Fitting a helical minibinder to a CopG domain protein

A long, mostly helical protein surface poses a problem of chemical matching: its greasy side chains need covering, while the polar and charged groups among them need either partners or water. The target here is such a surface, on the CopG domain DNA-binding protein of Maridesulfovibrio salexigens. All structures and outcomes below come from computed predictions, with no affinity measured.

Target sequence: MNKSVNLKTRITEELHESVKVRAEKEGVSVSHLTRDLIKFGLDEISQADKKMLQQTHQDLCDLMQKNVQIGSNLNQIAYHLNSGKLTDLNELKEAHSEMREQFASTIKAMRTLKSEIDERVR

Starting binder: MAEELLKELYKTLKKIEKFIKLIEKVYSFDDGGDGDDYKTIIKGLKSIKKFFSPQIDFVEKLRKKFKEE

The 69-residue binder has two helices joined by a loop. Each step mutates the parent sequence, meaning the best design so far. Mutations always refer to the binder.

Step 1 makes L9T+F58M+K65E, and my guess from the prediction is that binding weakens greatly. In the parent sequence, second-helix Phe58 lies against the target's Asp59 and Leu60, Lys65 against its Met52, and first-helix Leu9 against its Thr106. The variant has no reliable bound structure, so lost hydrophobic bulk and the charge reversal remain only suspects.

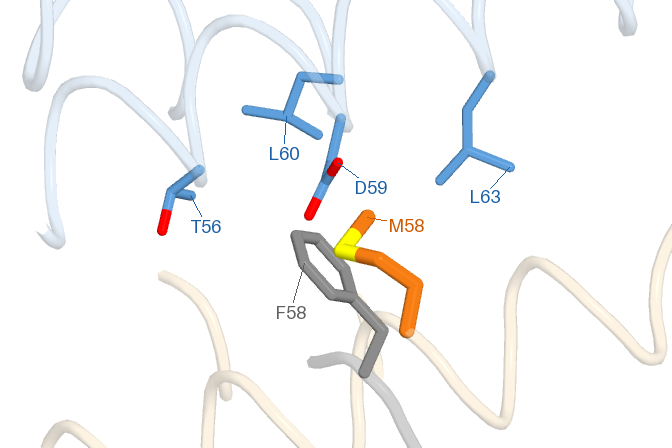
F58M near target Thr56, Asp59, Leu60 and Leu63, with the old side chain gray, the new one orange and target residues blue. The close-ups each come from a single predicted structure, whose polar contacts are dashed; the description keeps to bonds found in a majority of the models.

Step 2 is E8L+L45K, which the model says likely diminishes binding severely. Binder Glu8 normally hydrogen-bonds to target Gln102, Ser105 and Thr106, while Leu45 covers the target's Ile77 and Met99. No dependable complex emerges, plausibly because a polar site receives a hydrocarbon and a greasy site receives a charge.

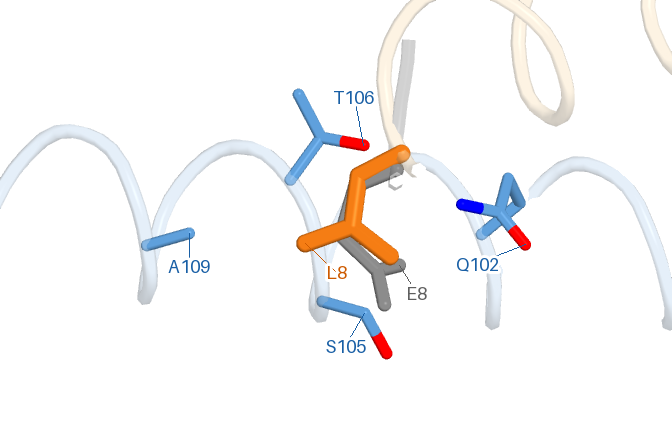
E8L with target Gln102, Ser105, Thr106 and Ala109.

In step 3, K11R+I16K+Y38F is predicted to be far worse than the parent sequence. There, binder Lys11 rests on target Gln102, Ile16 rests on Met99, and Tyr38 only grazes Leu86. The model cannot place the variant with confidence. Putting a charge against methionine looks the harshest change, though it is not tested alone.

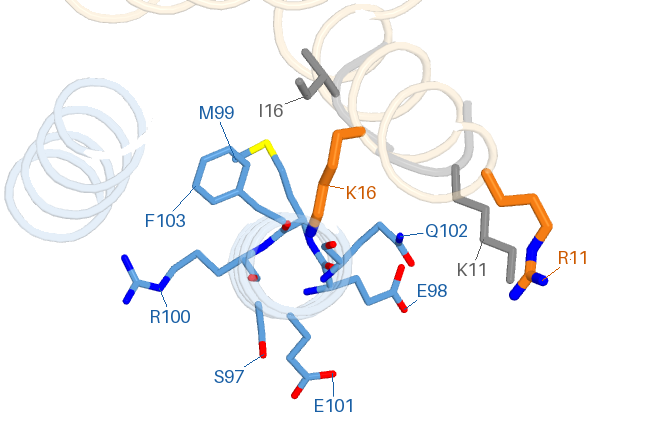
I16K and K11R, laid onto the earlier design's pose, beside target Ser97 through Phe103.

With F19Y+K65R, step 4, the binder is expected to bind more tightly. Like the phenylalanine before it, Tyr19 sits on target Ala95, His96 and Met99; it gives up Leu92 but hydrogen-bonds to His96. Arg65 keeps the lysine's contact with target Met52 and adds a hydrogen bond to Thr56. Both mutations add a polar partner while retaining packing, which may explain the gain. This variant becomes the parent sequence.

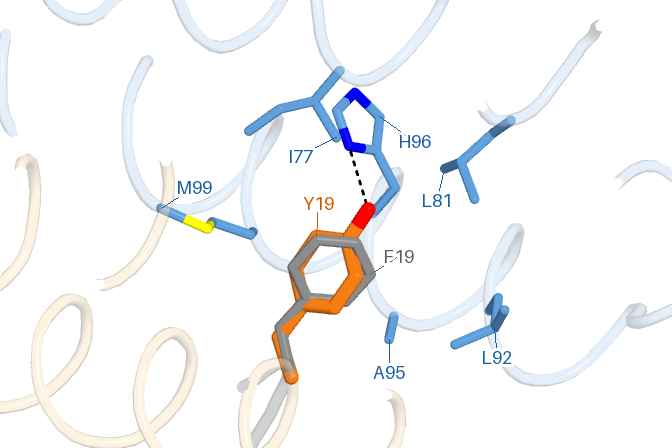
F19Y among target Ile77, Leu81, Leu92, Ala95, His96 and Met99.

Step 5 tries L62I+E69N, and the computed affinity seems about the same. Binder Ile62 touches target Thr56 just as leucine does. At the binder's tail, Asn69 loses the glutamate's salt bridge to target Arg120, suggesting that this ion pair is dispensable. The parent sequence stays.

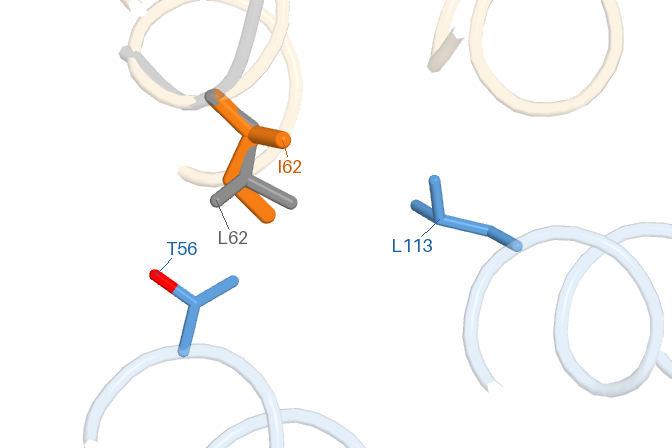
L62I with target Thr56 and Leu113.

Carrying E8Y+I48T in step 6, the binder is predicted to attach far less firmly. Tyr8 keeps a backbone hydrogen bond to target Thr106 but loses the glutamate's bonds to Gln102 and Ser105. On the second helix, the smaller Thr48 reaches target Ile70, whereas isoleucine also covers Asn73 and Leu74. Either loss could be responsible.

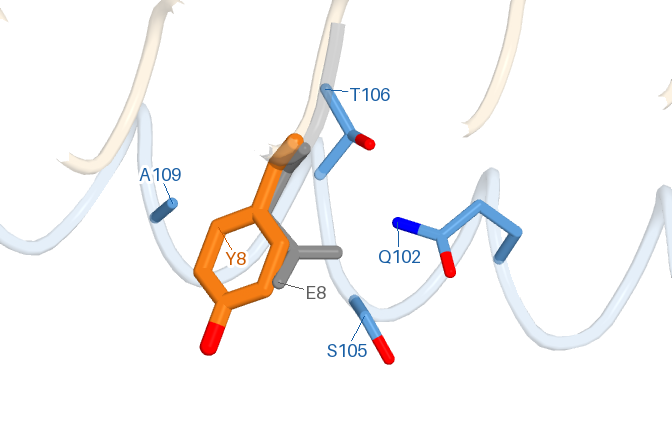
E8Y beside target Gln102, Ser105, Thr106 and Ala109.

For step 7, A2T+K11I+L45Y, my reading of the prediction is much weaker binding. Binder Thr2 gains a hydrogen bond to target Glu116, while Ile11 lets go of Gln102. Tyr45 keeps the leucine's partners and reaches target Leu92 and His96 too. But the whole binder shifts, and its Glu8 loses the hydrogen bonds to Gln102. The bulky ring may be buying local contacts at the expense of overall fit.

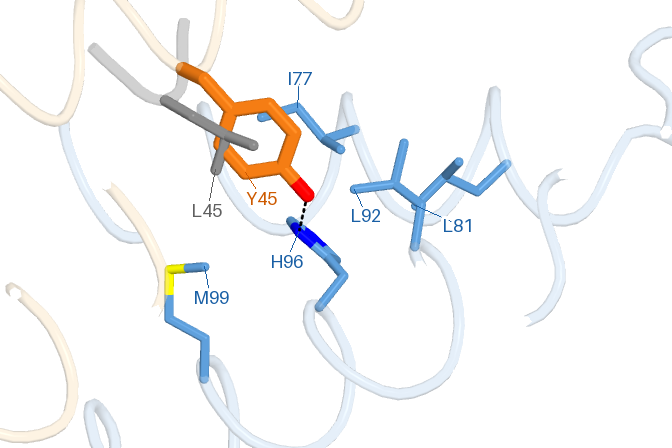
L45Y among target Ile77, Leu81, Leu92, His96 and Met99.

Step 8 brings E4W+E8L, and according to the model, binding likely drops sharply. No trustworthy bound arrangement is found. Binder Glu4 hardly meets target Ala109 in the parent sequence, so suspicion falls more on losing the hydrogen-bonding carboxylate of Glu8, though the bulky tryptophan could also interfere.

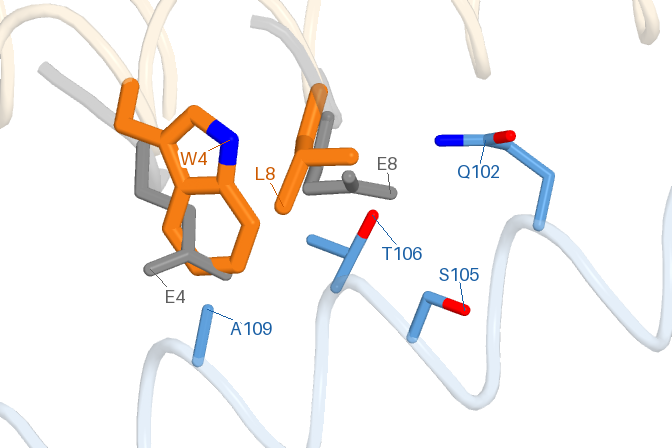
E8L and E4W near target Gln102, Ser105, Thr106 and Ala109.

In step 9, I16Q+I41T comes out far worse in the prediction. Binder Ile16 ordinarily covers target Met99, and Ile41 nestles against Ile77, His80 and Leu81. The variant's placement is too uncertain to interpret, but both mutations put polar groups against largely nonpolar surface, where shedding water would be costly.

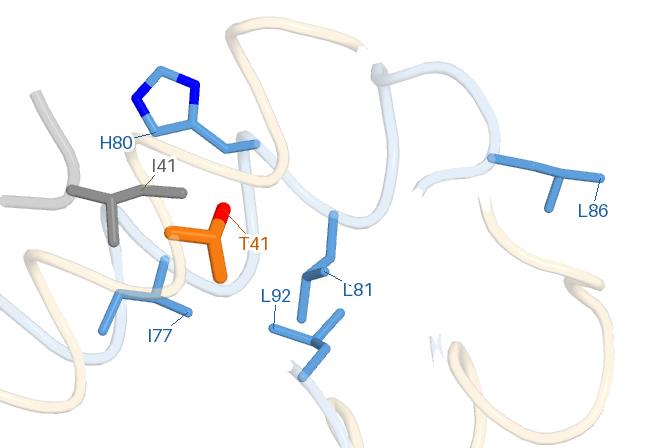
I41T with target Ile77, His80, Leu81, Leu86 and Leu92.

With A2F+G44L in step 10, tighter binding is expected. Binder Ala2 and Gly44 scarcely reach the target. Now Phe2 rests on the target's Leu113, and Leu44 spreads across its Asn73, Gln76 and Ile77. Both plausibly fill empty space, and leucine also suits a helix better than glycine does. The pair joins the parent sequence.

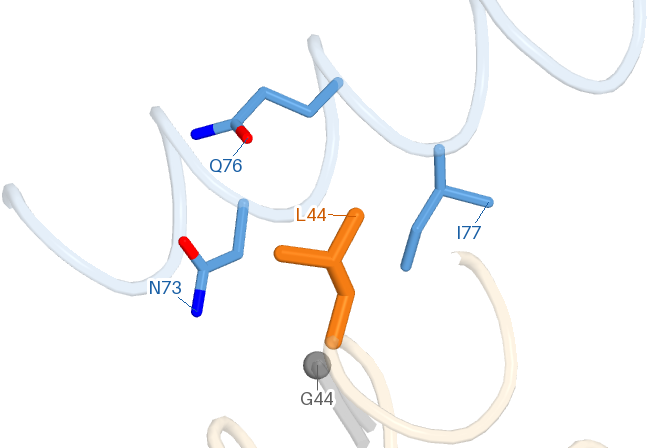
G44L beside target Asn73, Gln76 and Ile77.

Step 11 tests F2E+D37E+R65N, and the modelled affinity appears lower. Binder Glu2 barely reaches target Leu113, and the short Asn65 loses the arginine's hydrogen bond to Thr56 and salt bridge to Asp59. Glu37 preserves the aspartate's hydrogen bonds to target His80 and Ser83 and adds packing, so the other two mutations are likelier causes.

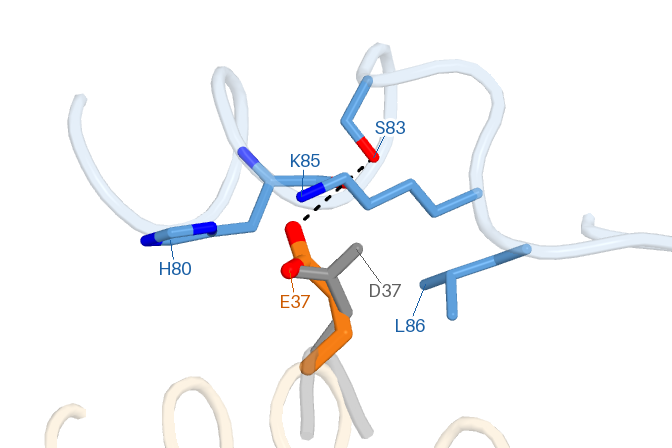
D37E near target His80, Ser83, Lys85 and Leu86.

Carrying V26A+D37I+F66N, the step 12 binder is predicted to hold on more firmly. Ala26 keeps the valine's contact with target Thr87 and also meets Leu92. Ile37 exchanges hydrogen bonds for packing on target His80, Ser83 and Leu86. Asn66 makes the opposite trade, giving up the ring's packing on target Met52, Leu53 and Thr56 for a hydrogen bond to Thr56. The credit cannot be divided, and all three enter the parent sequence.

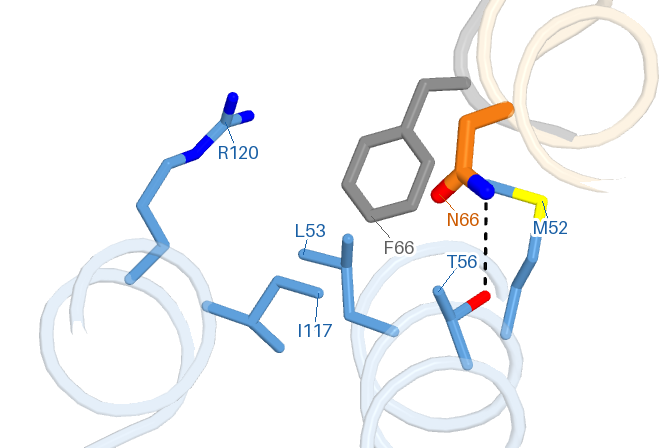
F66N with target Met52, Leu53, Thr56, Ile117 and Arg120.

At step 13, I take the prediction to mean that E8D+A26S leaves binding essentially unchanged. Binder Asp8 retains the hydrogen bonds to target Gln102, Ser105 and Thr106, suggesting that the carboxylate matters more than its reach. Ser26 replaces alanine's packing with a hydrogen bond to the backbone of target Thr87. Neither mutation is kept.

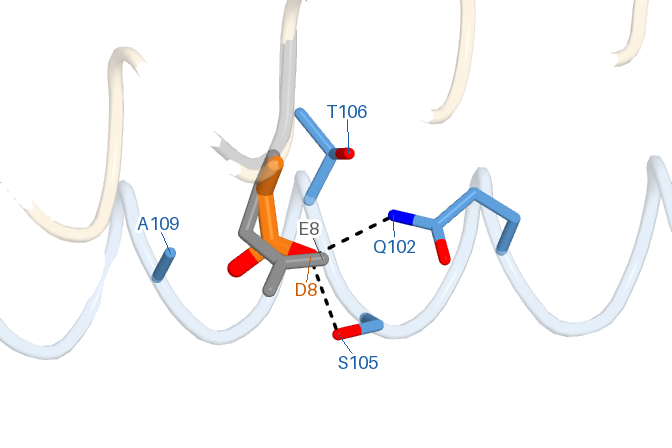
E8D facing target Gln102, Ser105, Thr106 and Ala109.

Step 14 is K15Y+T40R, which the model indicates likely has little effect on binding. Binder Tyr15 covers target Glu98, Met99 and Gln102 as lysine does, but without the salt bridge to Glu98. Arg40, like threonine, leans on target His80. Preserved packing seems sufficient here, and the parent sequence stands.

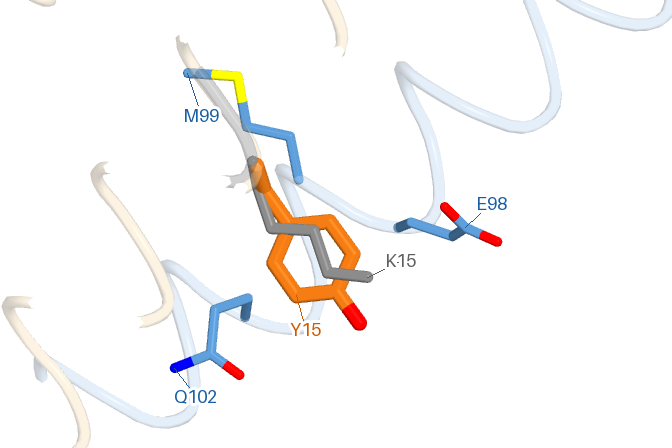
K15Y beside target Glu98, Met99 and Gln102.

In step 15, G33E+D34Q+Q55S is computed to be worse than the parent sequence. In the binder's loop, Glu33 gains a salt bridge to target Lys85, and Gln34 stays against Leu86. Ser55, however, largely loses the glutamine's packing on target Leu63 and its hydrogen bond to Asn67. That loss, or removal of a flexible loop glycine, may outweigh the new ion pair.

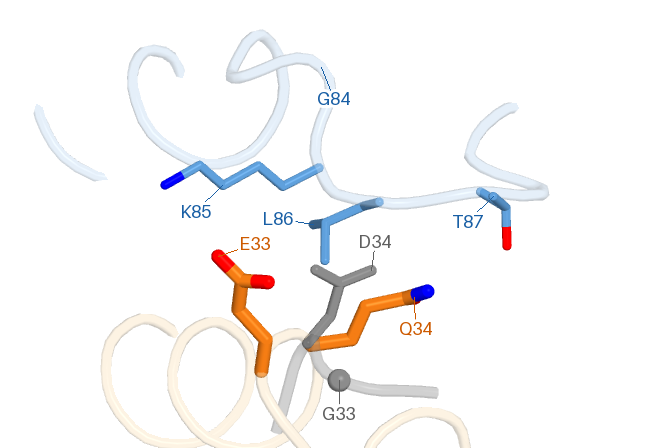
D34Q and G33E near target Gly84, Lys85, Leu86 and Thr87.

With D30S+I41V+R65Y, step 16, the binder is expected to bind less tightly. Its Ser30 drops the aspartate's hydrogen bond to target Thr87. Val41 still touches target Ile77 but falls short of His80 and Leu81, and Tyr65 keeps Met52 without the arginine's polar links to Thr56 and Asp59. Each mutation gives something up, so the cost may be shared.

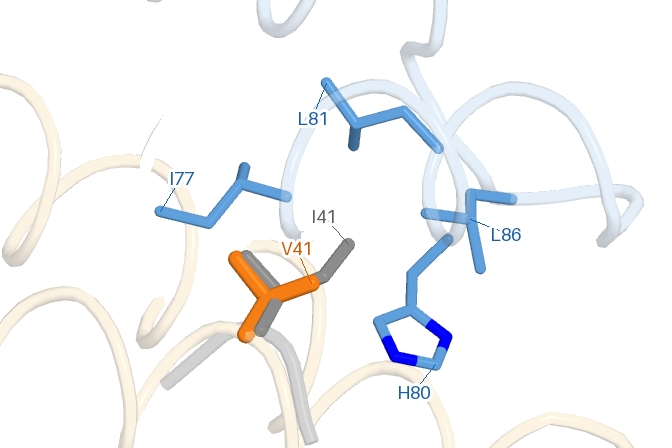
I41V among target Ile77, His80, Leu81 and Leu86.

Step 17 makes L5P+A26E, and predicted affinity is seemingly about level with that of the parent sequence. Binder Pro5 meets target Leu113 instead of Ala109 and Met110, while Glu26 loses alanine's contacts with Thr87 and Leu92. The contacts do not fully explain this tolerance, though proline may do little harm so near the start of a helix. These mutations are not adopted.

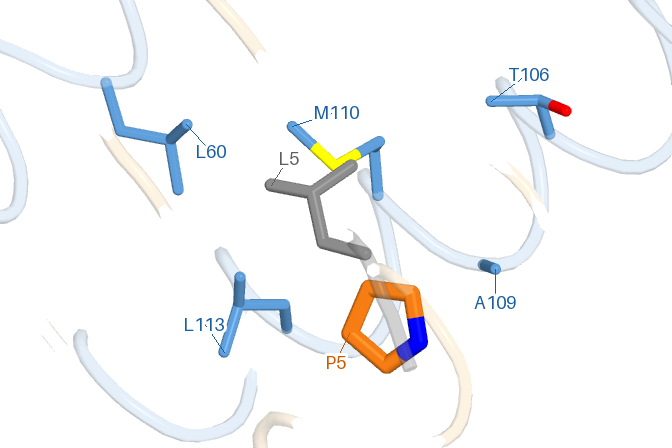
L5P with target Leu60, Thr106, Ala109, Met110 and Leu113.

The best design overall is the one from step 12. It carries A2F+F19Y+V26A+D37I+G44L+K65R+F66N and is predicted to bind far better than the starting binder, with a confidently modelled interface.

Final binder: MFEELLKELYKTLKKIEKYIKLIEKAYSFDDGGDGDIYKTIIKLLKSIKKFFSPQIDFVEKLRKRNKEE

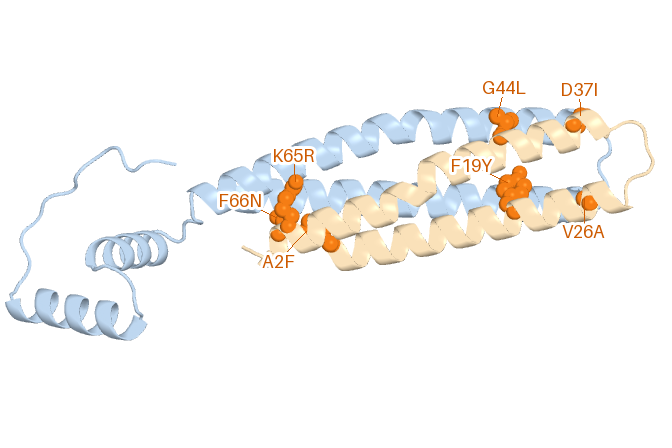
The whole final complex, with the target pale blue, the binder pale orange and side chains that differ from the start as orange spheres.

The predictions favor a well-fitted hydrophobic center, though every mutation was tested in company and single-position lessons are inferences. Binder Ile16, Ile41, Leu44, Leu45 and Ile48 cover the patch formed by target Ile70, Leu74, Ile77, Leu81 and Met99. Toward the edges, the favored designs put Phe2 against target Leu113 and Ile37 against His80 and Leu86.

Around that center, the predictions favor specific polar partners: a carboxylate at binder position 8 for target Gln102, Ser105 and Thr106, Tyr19 for His96, Gln55 for Asn67, and Arg65 for Thr56 and Asp59, with Asn66 also bonding to Thr56. Binder positions 5, 15, 26, 40, 62 and 69 appear more forgiving. They argue against polar or charged side chains at binder positions 16, 41, 45 and 48, shrinking Ile41, enlarging Leu45 to a ring, losing the acid at position 8, or giving up Arg65.